The surface this antibody Fv covers on KhpA, an RNA-binding protein from Eubacteriales, runs from helices and a glycine-rich loop onto neighbouring strands, mixing hydrophobic patches with charged side chains. All structures and binding effects described here are computed, and none is measured.

Target sequence: MSTDISELQELLLFLCRSLVLDTEAVQVKIDEQGNTVAMKVTCSPDDMGRLIGRGGRRAQAIRVLMKAKASQVDRRVVIDFVD

Starting design: VH: DVQLQESGPSLVKPSQTLSLTCSVTGDSIRIREISWIRKFPGNRLEYMGFVYSSGFKFYNPSLKSRISITRDTSKNQYYLDLNSVTTEDTATYYCANGSLDYWGQGTLVTVSA VL: DIVLTQSPATLSVTPGNSVSLSCRASQSVDLYLHWYQQKSHESPRLLIKYASELESGIPSRFSGSGSGTDFTLSINSVETEDFGMYFCQQRLTLLHTFGGGTKLEIK

Predicted complex (target, then binder):
């Protein structure tokens, strides 16, 4: 895993673990497709609502931050909170 | 694999509540979220909302005063209730998983006097 | 609400020819744009995720491109089983809005 993808994964893990009750159940799977890094977040079922937030506001905030970080390393990022 | 099946009445009178059930069978442990989608005559699709097995949910704001999406995890069943229906609610109703890669076959509900 | 406008509304094509279908969003949806096929009397079938990722089991003659507000679904060498409705959907917001659809029909 390249240094820039590791930095993206570490940031997403940090953000998600800061918002959930079961921090050890949080996993981020990476699928790199060209310049796009697809990141799938899984967590305990009871924590997914904490990641998404009311009206989706937390998920949107996470995506905004991850997009900014990905731009710094010349990458596109997709964050998926399903499965 | 996972199978989804919608069930409920095919005819509902105006002002009544439309109630549908989505039954999940097969590898149901993989389903943590069910969405409801409807297709109107004329092929327009409308996303109605979702519920997670944990109870977290979202409703389309245009339906928020009339819609309820619930579940019974012990039965692997998810429910759609739409109150105060009119003929404009005539549609084919689908349930689907959160990724929308598994869909039920759909059930046509006609609202008429 | 994010509005997705698909064009053309109807596209007539002879099998073997290639086509492109357009989806335009009223505001940026980044890469969070999916494509579905729905044939008569069937449920929708997911074709493309995140603008360009081909869903498992979907033939490689299907491809997607675009980001932000302008998206394209391409079908290289249309086959007879490809006729039907095609819908785009955005998943940037929790209200997973669908486009109005494009009907692909035999010329």
């Amino acid at each position: 895993m390249s240094t820039d993808i590791s930095e993206l994964q570490e940031l997403l893990l940090f953000l998600c673990r800061s918002l959930v009750l079961d921090t050890e159940a949080v996993q981020v799977k990476i699928d790199e497709q060209g310049n796009t890094v697809a990141m799938k977040v899984t967590c305990s079922p009871d924590d997914m609502g904490r990641l998404i937030g009311r009206g989706g506001r937390r998920a949107q905030a996470i995506r905004v931050l991850m997009k900014a970080k990905a731009s710094q390393v010349d990458r596109r990022v997709v964050i998926d909170f399903v499965d | 694999d996972v199978q989804l099946q919608e069930s409920g009445p095919s005819l509902v009178k105006p002002s009544q509540t439309l109630s549908l059930t989505c039954s999940v069978t097969g590898d149901s442990i993989r389903i943590r979220e069910i969405s409801w989608i409807r297709k109107f005559p004329g092929n327009r699709l409308e996303y109605m909302g979702f519920v997670y097995s944990s109870g977290f949910k979202f409703y389309n704001p245009s339906l928020k005063s009339r819609i309820s999406i619930t579940r019974d995890t012990s039965k692997n069943q998810y429910y759609l209730d739409l109150n105060s229906v009119t003929t404009e609610d005539t549609a084919t109703y689908y349930c689907a998983n959160g990724s929308l890669d598994y869909w039920g076959q759909g059930t046509l509900v006609t609202v008429s006097a | 609400d994010i509005v997705l406008t698909q064009s053309p509304a109807t596209l007539s094509v002879t099998p073997g020819n290639s086509v492109s279908l357009s989806c335009r969003a009223s505001q940026s949806v980044d890469l969070y744009l999916h494509w579905y096929q729905q044939k008569s009397h069937e449920s929708p079938r997911l074709l493309i995720k995140y603008a360009s990722e081909l869903e498992s089991g979907i033939p490689s003659r299907f491809s997607g491109s675009g980001s932000g507000t302008d998206f394209t679904l391409s079908i290289n060498s249309v086959e007879t089983e490809d006729f039907g409705m095609y819908f785009c959907q955005q998943r940037l917001t929790l209200l997973h809005t669908f486009g109005g659809g494009t009907k692909l029909e035999i010329k």

Numbering is sequential along each chain. Binder residues are marked heavy or light, and unmarked residues belong to the target.

At the start, heavy Tyr52, heavy Phe56 and light Leu94 gather around the target's Ile52, while light Leu31, light Tyr32 and light Tyr50 meet Val78. Light Asp30 forms salt bridges with Lys67 and Arg76. Each variant is made from, and compared with, the best design so far, called the reference.

The heavy Phe56→Gly/light Leu92→Arg mutant is predicted to bind far less avidly than the reference. Heavy Phe56 rests against Gly49 and Ile52, and the backbone of light Leu92 hydrogen-bonds to Arg63. The variant yields no reliable pose. Glycine removes the aromatic cover and arginine brings positive charge toward Arg63, so either swap could be responsible. Neither is kept.

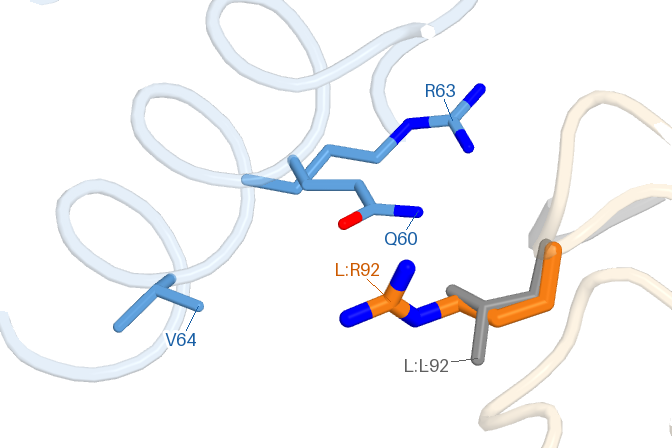
Light Leu92→Arg is laid onto the reference pose, with the old side chain gray, the new one orange, and target Gln60, Arg63 and Val64 blue. Here and below, any dashes link polar atoms that lie close in one sampled model; the description keeps to bonds found in a majority of the models.

Predicted affinity class for light Leu92→Phe: essentially unaltered. The backbone hydrogen bond to Arg63 persists, and the new residue adds another to Gln60 while packing against it. These additions bring no clear benefit, and the starting design remains the reference.

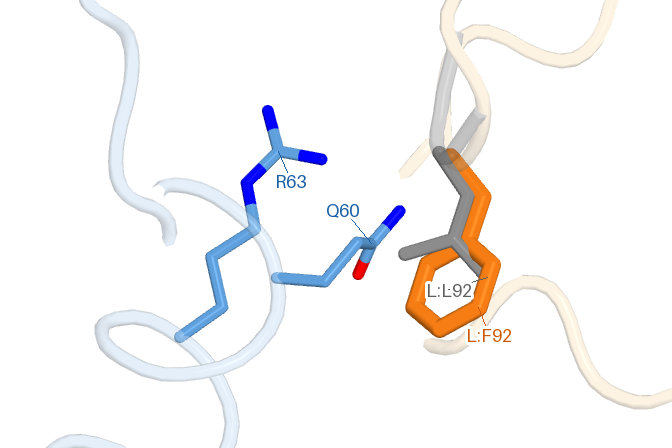
Light Leu92→Phe is shown with target Gln60 and Arg63.

Variant heavy Arg32→Lys/heavy Ser54→Gly, modelled against the target, shows a gain in affinity. The arginine hydrogen-bonds to the backbone of Cys43 and leans on Pro45, whereas the lysine lies against Asp83. The serine also contacts Pro45, while the glycine only grazes Pro45 and Asp46. A lysine beside an acidic residue is plausibly favourable, but the two swaps cannot be credited separately. Both are carried forward.

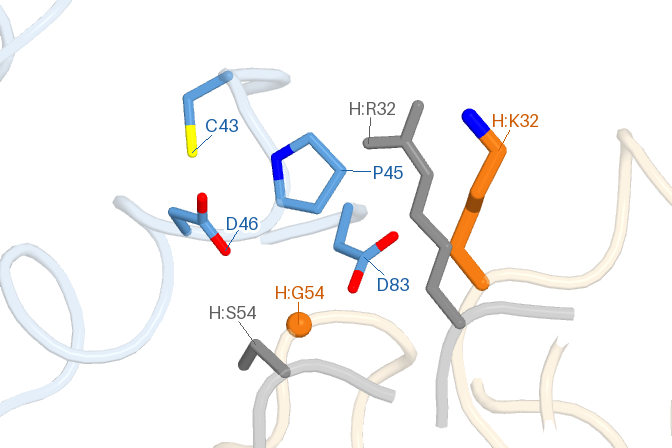
Heavy Arg32→Lys/heavy Ser54→Gly is shown with target Cys43, Pro45, Asp46 and Asp83.

The takeaway for light Tyr50→Phe is that predicted binding deteriorates sharply. Both rings lie against Val78 and Asp80, but only tyrosine hydrogen-bonds to Asp80. Since the swap removes just the hydroxyl, that bond appears important, perhaps because a partly covered carboxylate needs a polar partner. The tyrosine stays.

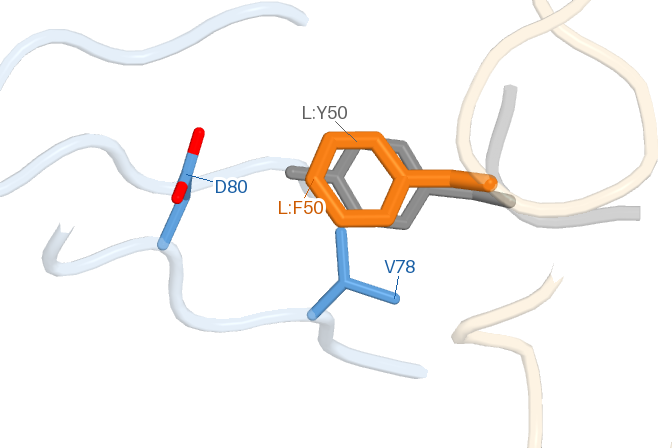
Light Tyr50→Phe is shown with target Val78 and Asp80.

The light Leu31→Phe/light Leu92→Val mutant is expected to bind less avidly than the reference. Light Leu31 touches both Arg76 and Val78, but phenylalanine retains only Arg76. The valine loses the backbone hydrogen bond to Arg63 and merely brushes that residue and Gln60. The salt bridge from light Asp30 to Arg76 also disappears. Any of these losses may contribute, and the pair is dropped.

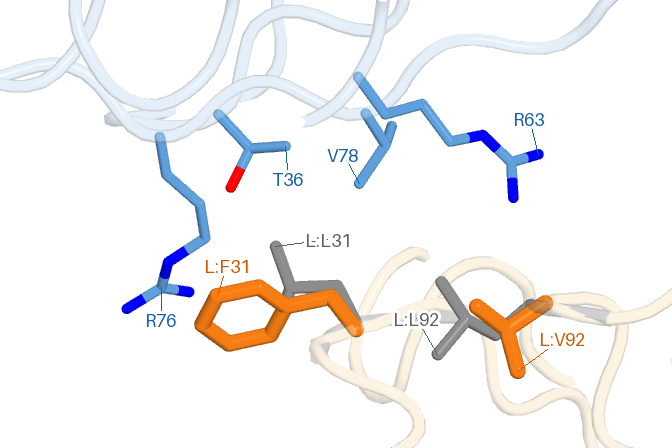
Light Leu31→Phe/light Leu92→Val is shown with target Thr36, Arg63, Arg76 and Val78.

Computed affinity class for heavy Gly54→Asn/light Leu31→Asp: severely compromised. The variant cannot be placed on the target with confidence. Aspartate might seem a partner for Arg76, but it replaces a leucine that also covers nonpolar Val78, where a charge could be costly. Asparagine meanwhile adds bulk where glycine skims Pro45 and Asp46. The reference stands.

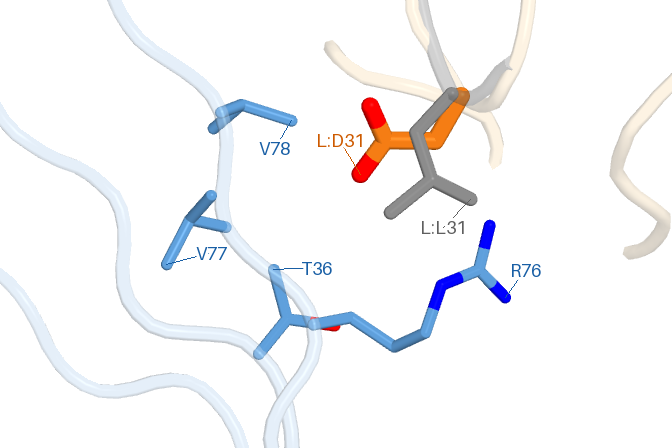
Light Leu31→Asp is laid onto the reference pose beside target Thr36, Arg76, Val77 and Val78.

Variant heavy Tyr52→Trp/light Asp30→Thr, modelled against the target, shows a large loss in affinity. In the reference, heavy Tyr52 sits against Met48 and Ile52 and hydrogen-bonds to the backbone of Phe81, while light Asp30 pairs with Lys67 and Arg76. No dependable pose emerges. Tryptophan may fit the tyrosine's site poorly, and threonine lacks the charge for salt bridges. Neither swap is retained.

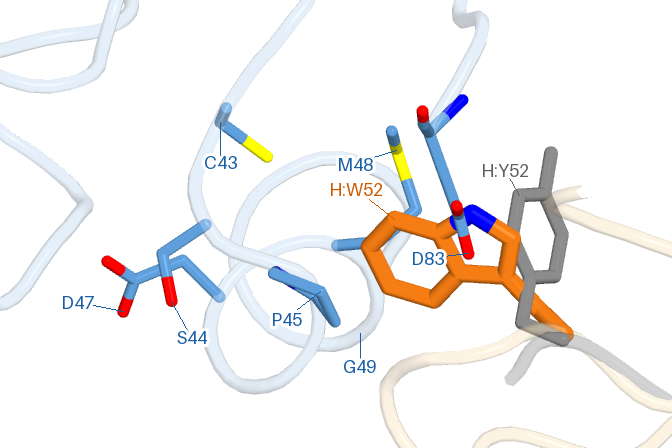
Heavy Tyr52→Trp is laid onto the reference pose near target Pro45, Met48, Gly49 and Asp83.

The takeaway for heavy Lys32→Arg/light Leu31→Lys is that computed binding deteriorates greatly. The old residues contact Asp83 and the Arg76 and Val78 patch, respectively, and the new ones cannot be located reliably. Heavy Arg32 is compatible with a bound pose in the starting design, so suspicion falls more on light Lys31, which would put positive charge beside Arg76. Both swaps are discarded.

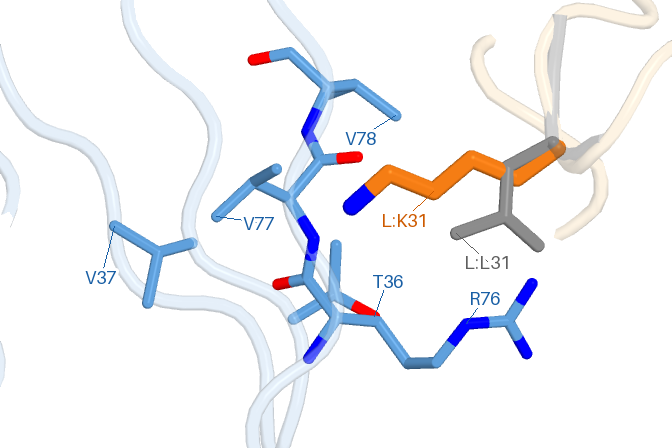
Light Leu31→Lys is laid onto the reference pose near target Thr36, Arg76 and Val78.

The heavy Gly54→Glu/heavy Phe56→Val mutant is predicted to bind far less avidly than the reference. Its pose is uncertain, leaving the cause to inference. Glutamate could be repelled by Asp46, which the glycine just reaches, and valine may be too short to replace the ring over Gly49 and Ile52. The reference is unchanged.

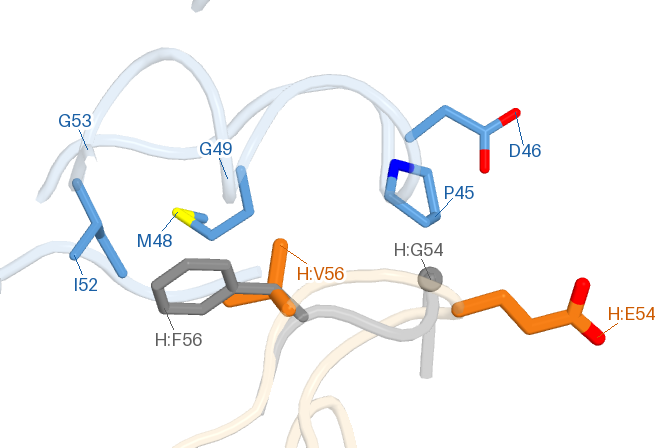
Heavy Gly54→Glu/heavy Phe56→Val is laid onto the reference pose near target Pro45, Asp46, Gly49 and Ile52.

Predicted affinity class for light Leu94→Phe: compromised. Leucine fits against Ile52, Gly55 and Gly56, while phenylalanine loses Gly55, suggesting that a flat ring follows this loop less well. Light Lys49 no longer sits near the like charge of Lys40, but any relief seems insufficient. The leucine stays.

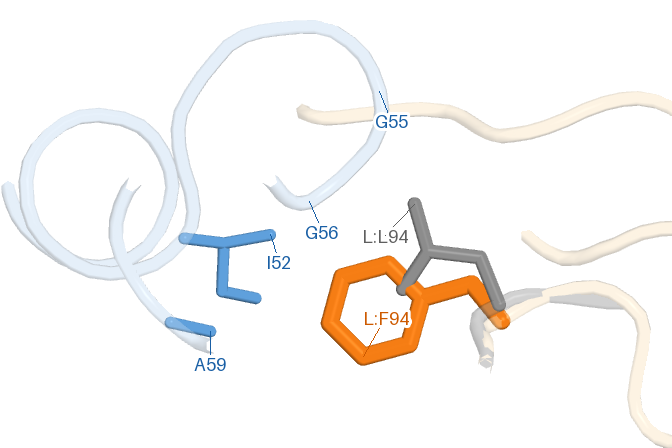
Light Leu94→Phe is shown with target Ile52, Gly55, Gly56 and Ala59.

Variant heavy Tyr52→Lys/light Asp30→Asn, modelled against the target, shows a large loss in affinity. It gives no trustworthy pose. Lysine puts a charge in place of the tyrosine that covers Met48 and Ile52 and bonds to Phe81. Asparagine keeps roughly the shape of aspartate but lacks the charge that attracts Lys67 and Arg76. Either could explain the loss, and neither is kept.

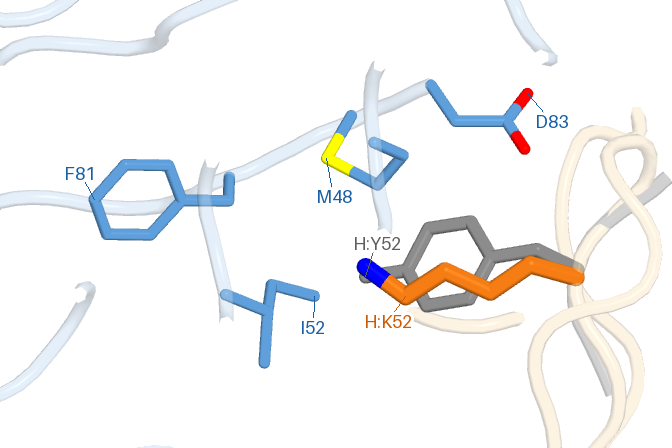
Heavy Tyr52→Lys is laid onto the reference pose beside target Met48, Ile52, Phe81 and Asp83.

The takeaway for light Leu92→Phe, now made alongside heavy Lys32 and heavy Gly54, is that predicted binding improves. Its backbone hydrogen-bonds to both Gln60 and Arg63, where that of leucine reaches only Arg63. The same bonds form when this swap is neutral in the starting design, so the contacts do not explain the difference, and the benefit seems to depend on the background. This variant becomes the reference.

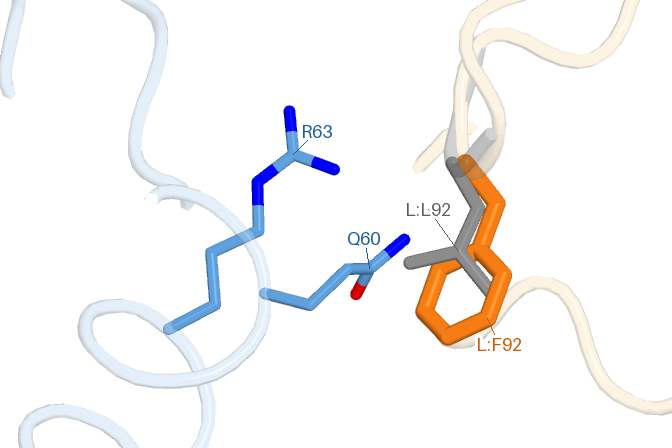
Light Leu92→Phe is shown beside target Gln60 and Arg63.

The light Glu53→Trp mutant is expected to bind more avidly than the reference. Glutamate touches Gln33 and lies near the like charge of Asp31. Tryptophan removes that charge and spreads across Asp31, Glu32, Gln33, Thr36 and Ala38. Broader packing and reduced repulsion may both help, and the swap is carried forward.

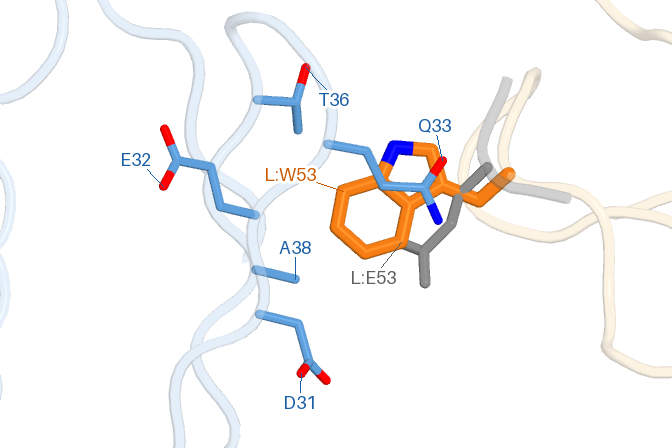
Light Glu53→Trp is shown with target Asp31, Glu32, Gln33, Thr36 and Ala38.

Computed affinity class for light Trp53→Ile: compromised. Isoleucine reaches only Gln33, and the salt bridge between light Asp30 and Arg76 is lost as well. Since isoleucine is also uncharged, the result suggests that the broad indole offers more than relief from repulsion. The tryptophan stays.

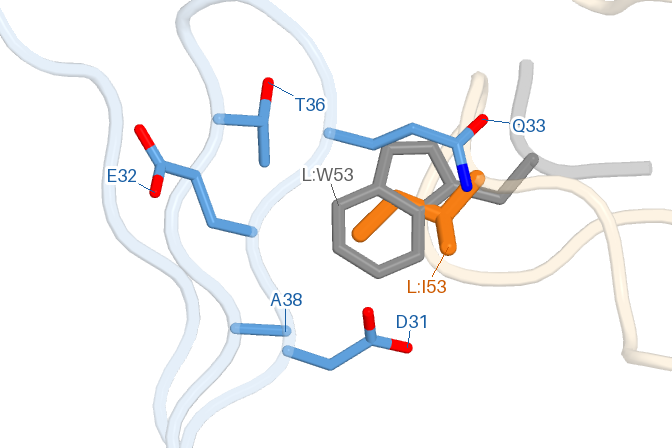
Light Trp53→Ile is shown with target Asp31, Glu32, Gln33, Thr36 and Ala38.

Variant light Leu31→His/light Tyr50→Arg, modelled against the target, shows a large loss in affinity. In the reference, the leucine covers Arg76 and Val78, while the tyrosine lies against Ala38, Val78 and Asp80 and hydrogen-bonds to Asp80. The variant has no well-defined pose. Arginine could in principle pair with Asp80, but both swaps make the surroundings of Val78 more polar, which may be the greater cost. Neither is adopted.

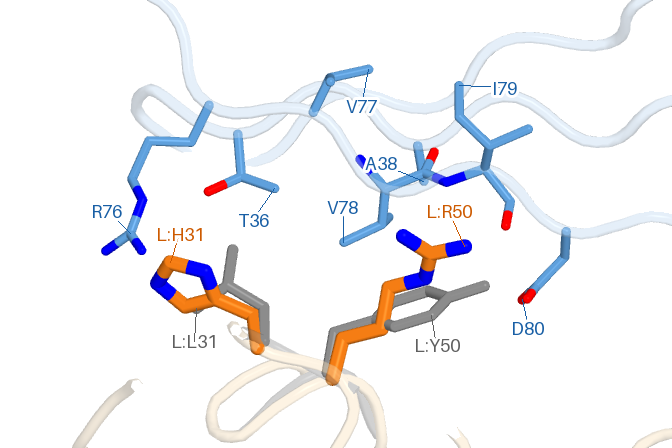
Light Leu31→His/light Tyr50→Arg is laid onto the reference pose near target Ala38, Arg76, Val78 and Asp80.

The best design overall carries heavy Arg32→Lys/heavy Ser54→Gly/light Glu53→Trp/light Leu92→Phe. It is predicted to bind far better than the starting design, and its interface is modelled with confidence.

Final design: VH: DVQLQESGPSLVKPSQTLSLTCSVTGDSIRIKEISWIRKFPGNRLEYMGFVYSGGFKFYNPSLKSRISITRDTSKNQYYLDLNSVTTEDTATYYCANGSLDYWGQGTLVTVSA VL: DIVLTQSPATLSVTPGNSVSLSCRASQSVDLYLHWYQQKSHESPRLLIKYASWLESGIPSRFSGSGSGTDFTLSINSVETEDFGMYFCQQRFTLLHTFGGGTKLEIK

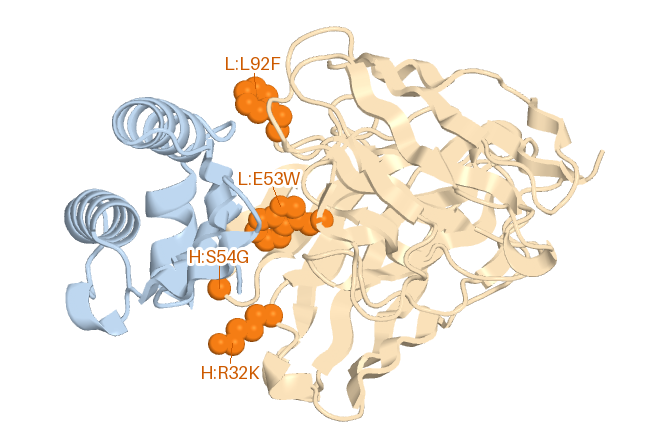
The final complex is shown with the target pale blue, the binder pale orange, and the side chains that differ from the start as orange spheres.

On the target's strands, the predictions favour a tyrosine at light 50 to hydrogen-bond with Asp80 and a broad aromatic, tryptophan, at light 53. Around the helices and loop, they favour leucine at light 94 and, given lysine at heavy 32 and glycine at heavy 54, phenylalanine at light 92. Single swaps support these light-chain choices, while the heavy-chain pair is supported only jointly.

With less certainty, because the evidence comes from double swaps, the predictions favour keeping heavy Tyr52 and heavy Phe56 over Ile52, aliphatic light Leu31 over Val78, and acidic light Asp30 beside Lys67 and Arg76. Light Tyr32 hydrogen-bonds to Arg63 and the backbone of Ile79 but is never varied. The computed outcomes argue against placing charge on the hydrophobic patches, shrinking the aromatics that cover the target, neutralising light Asp30, or removing the hydroxyl that meets Asp80.